Student: The target is an RNase NYN domain-containing protein from Sulfitobacter: MKVTVLVDGSNTLFWGGEQARPELPKAVATSLVARRFQPVVFFDHSIDRWMNSAALDGLRMIAEVIIAPRGTKADALLLAACQGGKIQIISNDRFRDWRPDYPHMRKEWFVTGSIGKGQRVSFSKKLRSAPL

The starting design is an 83-residue minibinder: MSLREAVDEAVAALDRLRKGGPRRMSRFERVARRYMRRNRARAPAIRLFVQYGKGGDLELLADFLRANPRYARLLLRIIREAQ

Folding the sequences together gives this model.
Amino acid sequence: MKVTVLVDGSNTLFWGGEQARPELPKAVATSLVARRFQPVVFFDHSIDRWMNSAALDGLRMIAEVIIAPRGTKADALLLAACQGGKIQIISNDRFRDWRPDYPHMRKEWFVTGSIGKGQRVSFSKKLRSAPL
Amino acid sequence: MSLREAVDEAVAALDRLRKGGPRRMSRFERVARRYMRRNRARAPAIRLFVQYGKGGDLELLADFLRANPRYARLLLRIIREAQ
Repeated sequence: MKVTVLVDGSNTLFWGGEQARPELPKAVATSLVARRFQPVVFFDHSIDRWMNSAALDGLRMIAEVIIAPRGTKADALLLAACQGGKIQIISNDRFRDWRPDYPHMRKEWFVTGSIGKGQRVSFSKKLRSAPL
Repeated sequence: MSLREAVDEAVAALDRLRKGGPRRMSRFERVARRYMRRNRARAPAIRLFVQYGKGGDLELLADFLRANPRYARLLLRIIREAQ
């Protein structure tokens, strides 16, 4: 029974630098699947500017994908879906602008990461294998 | 049924269910929670269906489903089981 993790897909596009790299959301999701997690990847409504349909379909082979509608930020969907931190969010964003709406937000809700050689994915801490 | 047709039908079906009163919305929520337990990968999307339906903002739901048409048939299945 796999534990769900939420992925800030729009954020992961930029784990390799200033330019978006459309292969990186799948690299992150693949690493999570290899660690026996079930990734759910969120994108802003404008994702088609960064990833073509083939790239998105490839990602959908291994992860659920949720695209925010126009007028809604993916951040809002991620925070709504995480159930007060019970489900961890993979992102290098600190979500500071959302603190007025989520006054109980804690650093422990989030796990940051990086891309190394050969697209090796590393996370800032061990992901929880059981719900809190 | 095409993905666009499924989206339109899902929105219309939830609107009809909501207009049937609060007991029907409560049944929808119970069925949705059962689906969340059965399909953990899709639970975040199902939770959003519930949020939009409870808020009564069907245009937000329609926008969500147009952006994510793969979920329209799932929503239809939940609605029909709740009726």

How does it sit?

Tutor: The binder's third, fourth and fifth helices and nearby loops lie across target strands bearing V40 and E64 to I67, and reach the target helix carrying L77. Binder R42 and R70 form salt bridges with target E64 and D57, respectively. All structures and effects on binding here come from computation, not experiment.

Student: Binder G53, in helix 3, has no steady contact with the target. What does G53A do?

Tutor: It is predicted to boost binding, and this mutant becomes the parent sequence, on which further substitutions build. Alanine makes no steady contact either. It favors helices more than glycine does, so it may stabilize helix 3.

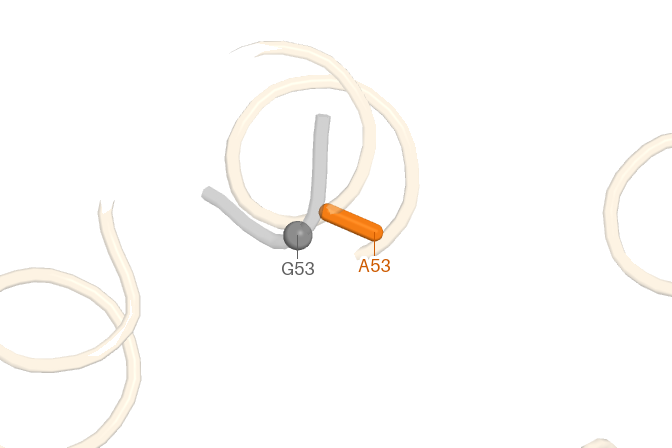
G53A, with no target residue near enough to draw; close-ups show old side chains in gray, new ones in orange and target residues in blue. Each close-up shows one of several predicted models, with close polar atoms joined by dashes; some don't hold up in repeat predictions, and the text doesn't count them.

Student: Loop residue R40 rests on target M1, while R70 in helix 5 pairs with target D57 and lies against the like-charged R60. What about R40L + R70M?

Tutor: That mutant is predicted to bind far more weakly, so the parent sequence stands. L40 keeps the M1 contact and adds a backbone hydrogen bond to target T4, but M70 only grazes R60. The lost salt bridge is a plausible cause, though neither substitution is tested alone.

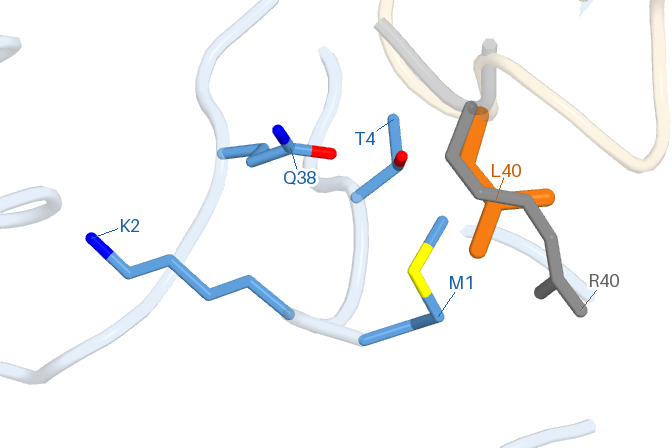
R40L beside target M1, K2, T4 and Q38.

Student: And A41I + D63Q + A67P? Loop residue A41 touches target Q38, and D63 and A67, in helix 4, touch target P69.

Tutor: Predicted binding falls sharply, and the mutant is dropped. I41 reaches target T4, L6, V40 and I87, Q63 brushes target R70, and P67 meets target I67 and makes a backbone hydrogen bond to R60. Binder R70 loses its bridge to D57. Proline may distort helix 4, outweighing the new hydrophobic contacts.

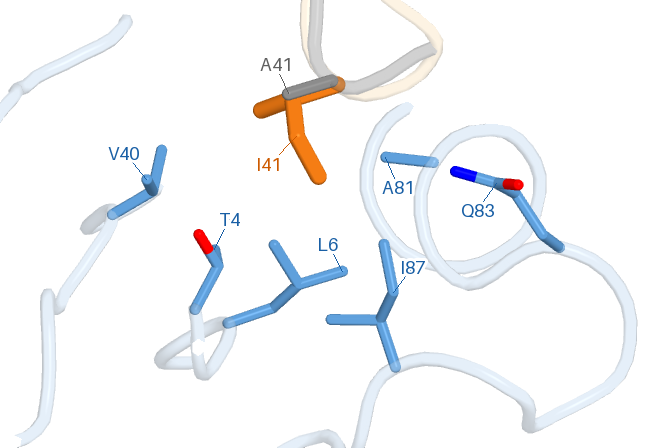
A41I near target T4, L6, V40 and I87, with the old binder overlaid on the new pose.

Student: F64 in helix 4 lies against target I66. Loop residue N68 touches target I66 and I67 and hydrogen-bonds to the I67 backbone. How does F64L + N68S fare?

Tutor: It is predicted to bind much more weakly and is not kept. No reliable placement emerges, so new contacts are unknown. Leucine may cover I66 less well, or serine may be too short to reach the backbone.

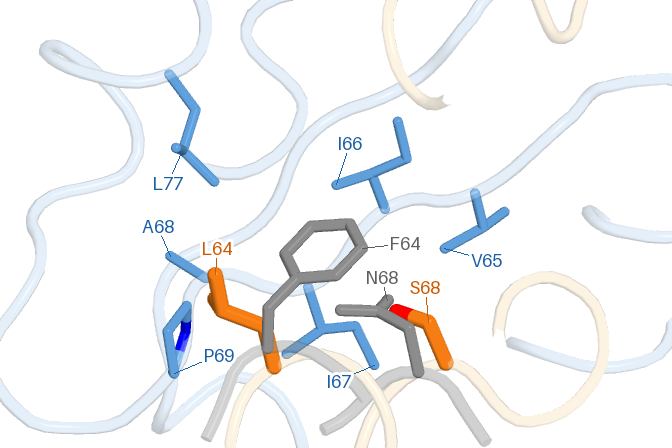
F64L + N68S modelled on the earlier design's pose, near target V65 to P69 and L77.

Student: Y71 in helix 5 hydrogen-bonds to target E64 and leans on I66. What happens with Y71S?

Tutor: This substitution alone is predicted to diminish binding greatly, so tyrosine stays. Serine hardly reaches E64. Binder F64 and A67 gain contacts with target P69 and I67, while R40 leaves M1. Tyrosine's ring probably does two jobs that serine cannot: covering I66 and holding a hydroxyl out to E64.

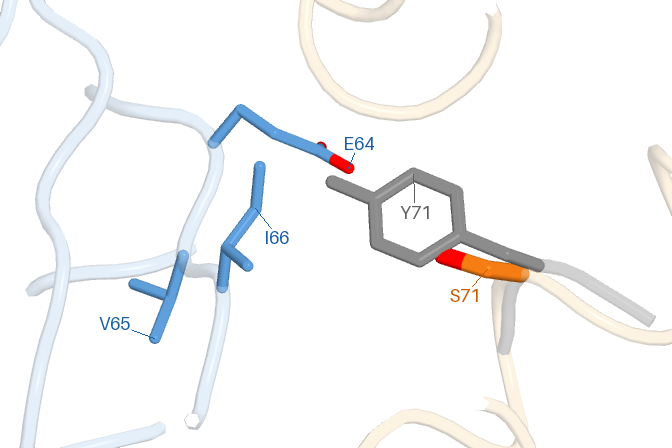
Y71S next to target E64, V65 and I66.

Student: What about R40G + R42K + Y52F? R40 touches target M1; in helix 3, R42 pairs with target E64 and Y52 skims target L77.

Tutor: The mutant is predicted to bind more tightly and becomes the parent sequence. G40 makes a backbone hydrogen bond to target T4, K42 preserves the salt bridge, F52 settles against L77, and binder R47 gains contact with target A81. Removing the hydroxyl may suit the nonpolar L77, but the credit belongs to the set.

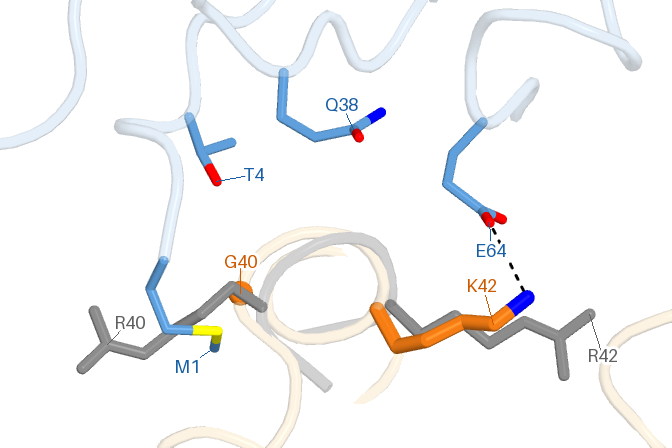
R40G + R42K with target M1, T4, Q38 and E64.

Student: In helix 3, P44 sits on target L6 and V40, and A45 lightly touches target I66. What does P44K + A45E do?

Tutor: It is predicted to diminish binding severely and is discarded. The model cannot place this binder with confidence. Both substitutions bring charge to a hydrophobic surface, where shedding water would probably be costly.

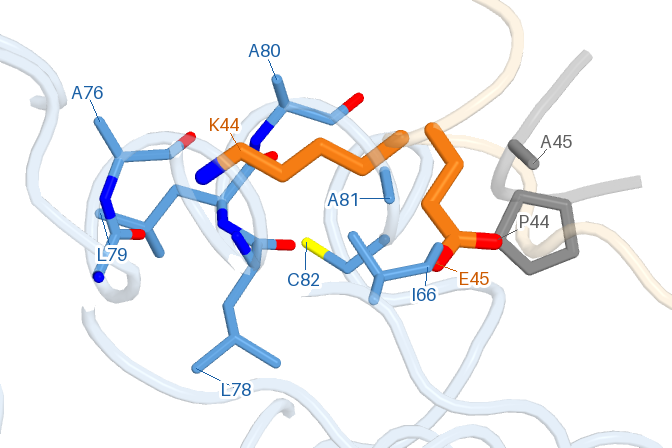
P44K + A45E set onto the earlier design's pose, with target I66, D75, A76 and L78 to C82.

Student: R37 in helix 2 grazes target M1. In helix 3, R47 touches and hydrogen-bonds to target Q83 and the A81 backbone, and L48 contacts target L77. And R37F + R47Q + L48I?

Tutor: Predicted binding is about the same, and the parent sequence is retained. F37 remains marginal, Q47 keeps both neighbors without the hydrogen bonds, and I48 touches target F42, L77 and A81. Wider hydrophobic contact may offset the lost bonds, or neither may matter much.

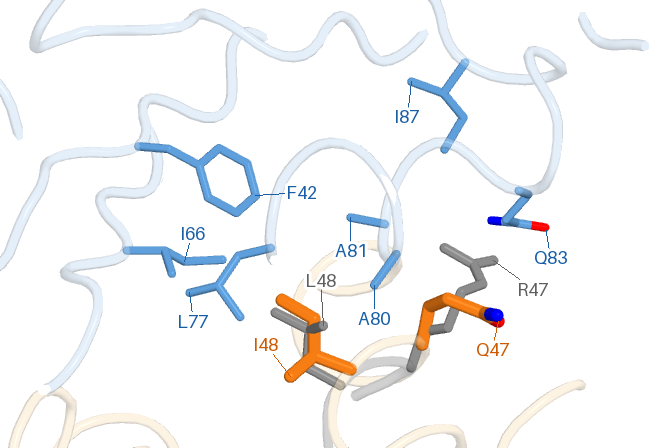
R47Q + L48I among target F42, L77, A81 and Q83.

Student: R38 in helix 2 has only slight contact with target M1, and K42 bridges to target E64. How does R38A + K42W fare?

Tutor: It is predicted to bind more weakly, so it is set aside. A38 has no steady contact, W42 scarcely meets E64, and binder R47 loses its packing against target A81. Since arginine and lysine at 42 both pair with E64, the missing charge is the likelier explanation.

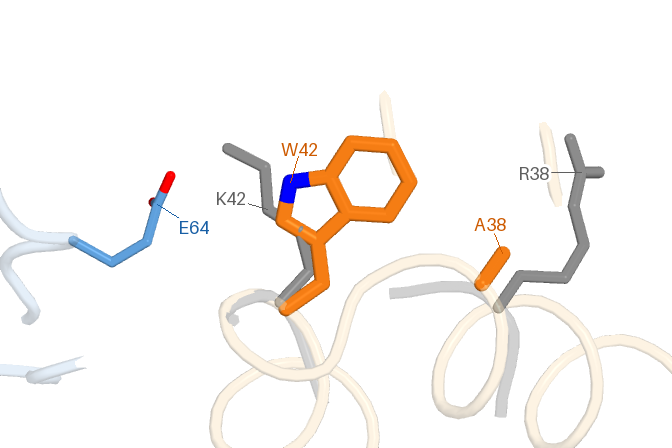
R38A + K42W, with target E64 drawn.

Student: What about R37K + D63R + N68V? R37 brushes target M1, D63 touches target P69, and N68 contacts target I66 and I67, bonding to the latter's backbone.

Tutor: A large loss of binding is predicted, with no trustworthy pose, and the parent sequence stays. Valine cannot make asparagine's side-chain hydrogen bond, and R63 might be repelled by nearby target R70. Either could contribute.

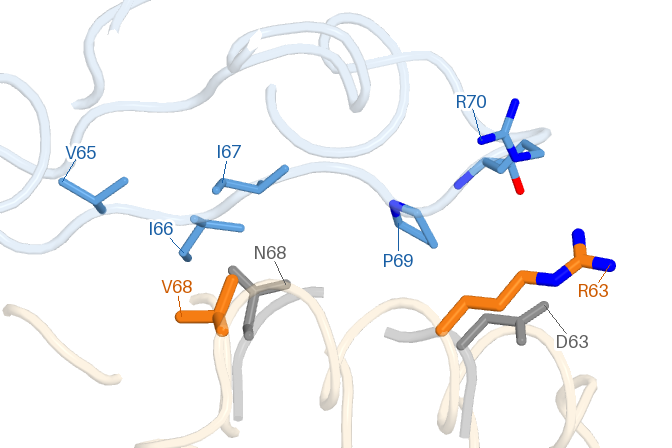
N68V + D63R superposed on the earlier design's pose, beside target I66, I67, P69 and R70.

Student: A41 touches target Q38, Q51 in helix 3 hydrogen-bonds to the target A80 backbone, and N68 to that of I67. What happens with A41W + Q51I + N68A?

Tutor: This mutant is predicted to bind far more weakly and is not carried forward. The pose shifts: W41 has no steady partner, I51 meets target Q83, and A68 just grazes target I66. Binder P44, R47 and L48 gain target Q38, I87 and F42, respectively, but the G40 hydrogen bond, the K42 salt bridge and P44's contact with target L6 disappear. Tryptophan's bulk or the lost backbone bonds may dislodge the binder.

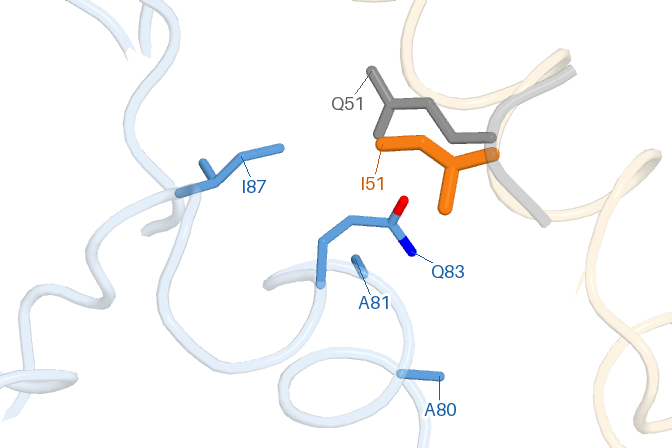
Q51I near target A80, A81, Q83 and I87, with the old binder overlaid on the new pose.

Student: R18 in helix 1 makes no steady target contact, and L48 rests on target L77. What does R18V + L48V do?

Tutor: It is predicted to boost binding, giving a new parent sequence. V18 has no steady contact either, and V48 still meets L77. Binder A45 now lies against target I66, and F52 and L60 against target P69, although Q51 loses its hydrogen bond and D63 loosens from P69. The smaller valine may let the helices settle differently, but an indirect effect of R18V is possible.

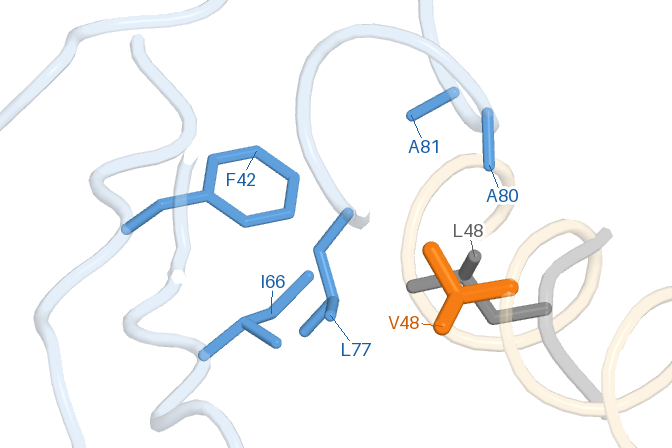
L48V among target F42, I66, L77, A80 and A81.

Student: D63 now skims target P69 and R70, and A67 touches target I67. How about D63S + A67Q?

Tutor: Predicted binding is essentially unchanged, so the parent sequence remains. S63 grazes P69, Q67 keeps I67 and hydrogen-bonds to the target H45 backbone, and binder Y71 gains packing against target E64. Both positions seem to allow some variation.

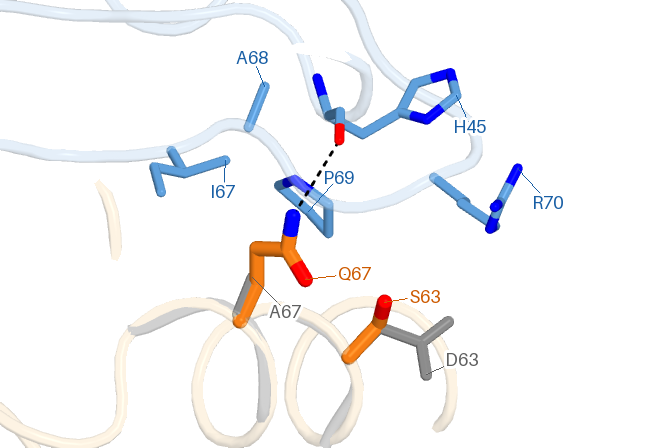
A67Q + D63S beside target H45, I67, P69 and R70.

Student: P44 sits on target L6 and V40, and L60 in helix 4 on target P69. And P44Y + L60N?

Tutor: That pair is predicted to diminish binding and is left behind. Y44 adds target T4 and I87, N60 hydrogen-bonds to target T72, and binder A41, F52 and D63 gain contacts. However, G40 and R47 lose their hydrogen bonds to target T4 and the A81 backbone. Tyrosine may crowd that region, or asparagine may poorly replace leucine's hydrophobic contact.

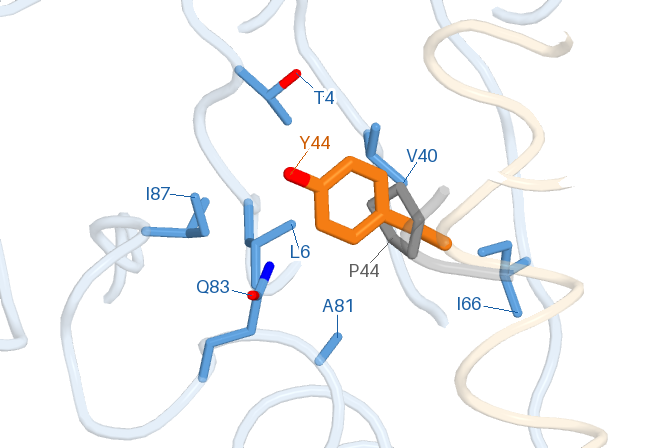
P44Y near target T4, L6, V40 and I87.

Student: Q51 lies against target A80. What does Q51T do?

Tutor: It makes no appreciable difference to predicted binding, and glutamine stays. Threonine also touches A80, suggesting that this contact needs no long side chain.

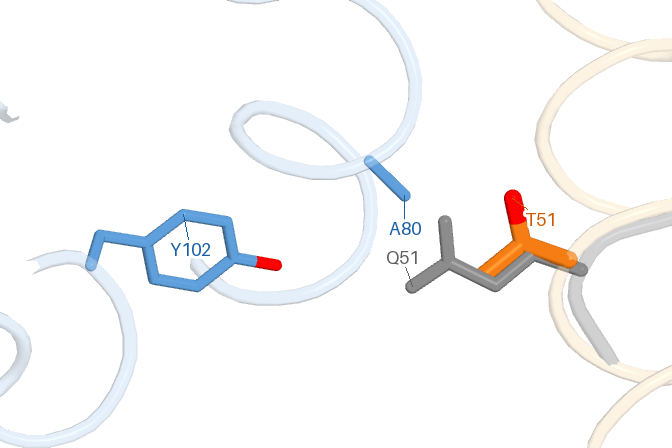
Q51T with target A80 and Y102.

Student: N68 hydrogen-bonds to the target I67 backbone, and Y71 bonds to target E64 while covering I66. How does N68L + Y71F fare?

Tutor: It is predicted to bind much more weakly, has no dependable pose, and is not adopted. The shapes are similar, but both polar groups are gone, which suggests that at least one of those hydrogen bonds matters.

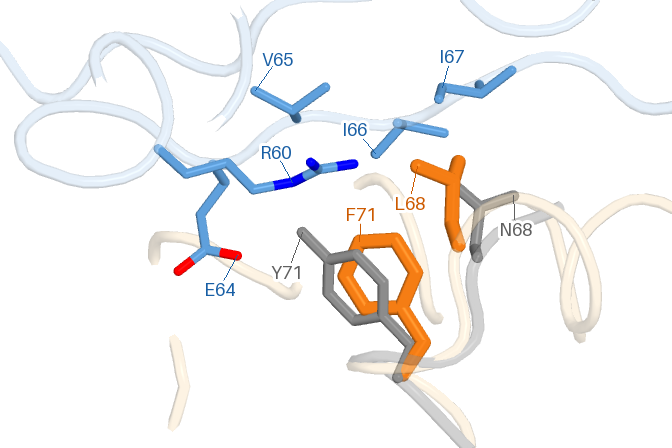
N68L + Y71F placed on the earlier design's pose, by target R60 and E64 to I67.

Student: A41 touches target Q38. What about A41K?

Tutor: Binding is predicted to stay about level, so the parent sequence is kept. K41 touches target Q38 and E64, while G40 loses its hydrogen bond to target T4. The gain and loss may cancel.

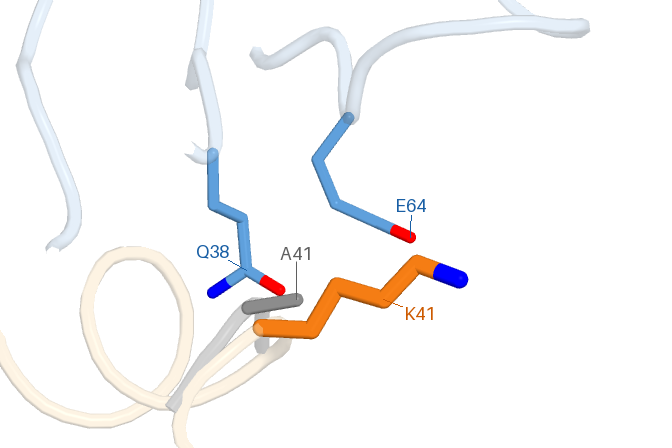
A41K beside target Q38 and E64.

Student: Which design is best overall?

Tutor: The one carrying R18V + R40G + R42K + L48V + Y52F + G53A. It has a confidently modelled interface and is predicted to bind far more tightly than the start: MSLREAVDEAVAALDRLVKGGPRRMSRFERVARRYMRRNGAKAPAIRVFVQFAKGGDLELLADFLRANPRYARLLLRIIREAQ

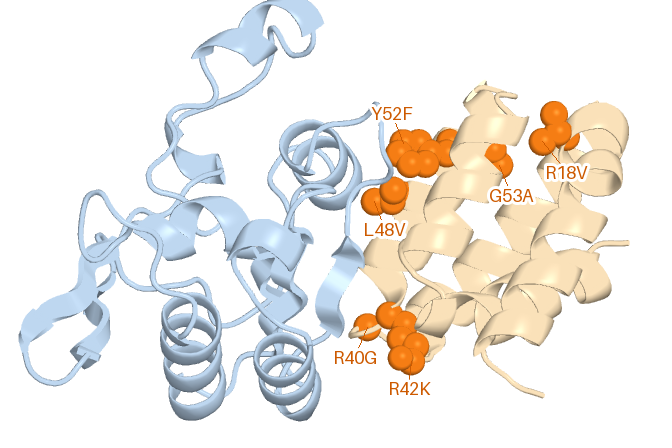
The final complex, with the target pale blue, the binder pale orange and side chains that differ from the start as orange spheres.

Student: So what does this target want from a binder?

Tutor: The predictions favor compact nonpolar residues at binder 44, 45 and 48, facing target L6, V40, I66 and L77, with F52, L60 and F64 gathered around target P69. They also favor polar anchors: a positive charge at 42 for target E64, arginine at 70 for target D57, asparagine at 68 for the target I67 backbone, and tyrosine at 71 for target E64 and I66. Glycine at 40 and alanine at 53 accompany predicted gains, while A41K, Q51T and D63S + A67Q are tolerated.

They disfavor charges at 44 and 45 together, proline in helix 4, and removing the anchors: every mutant replacing N68 is predicted to bind far more weakly. Extra contacts from bulky residues do not ensure a gain. Of these warnings, only the one against shrinking Y71 rests on a lone substitution; the rest are inferred from combinations.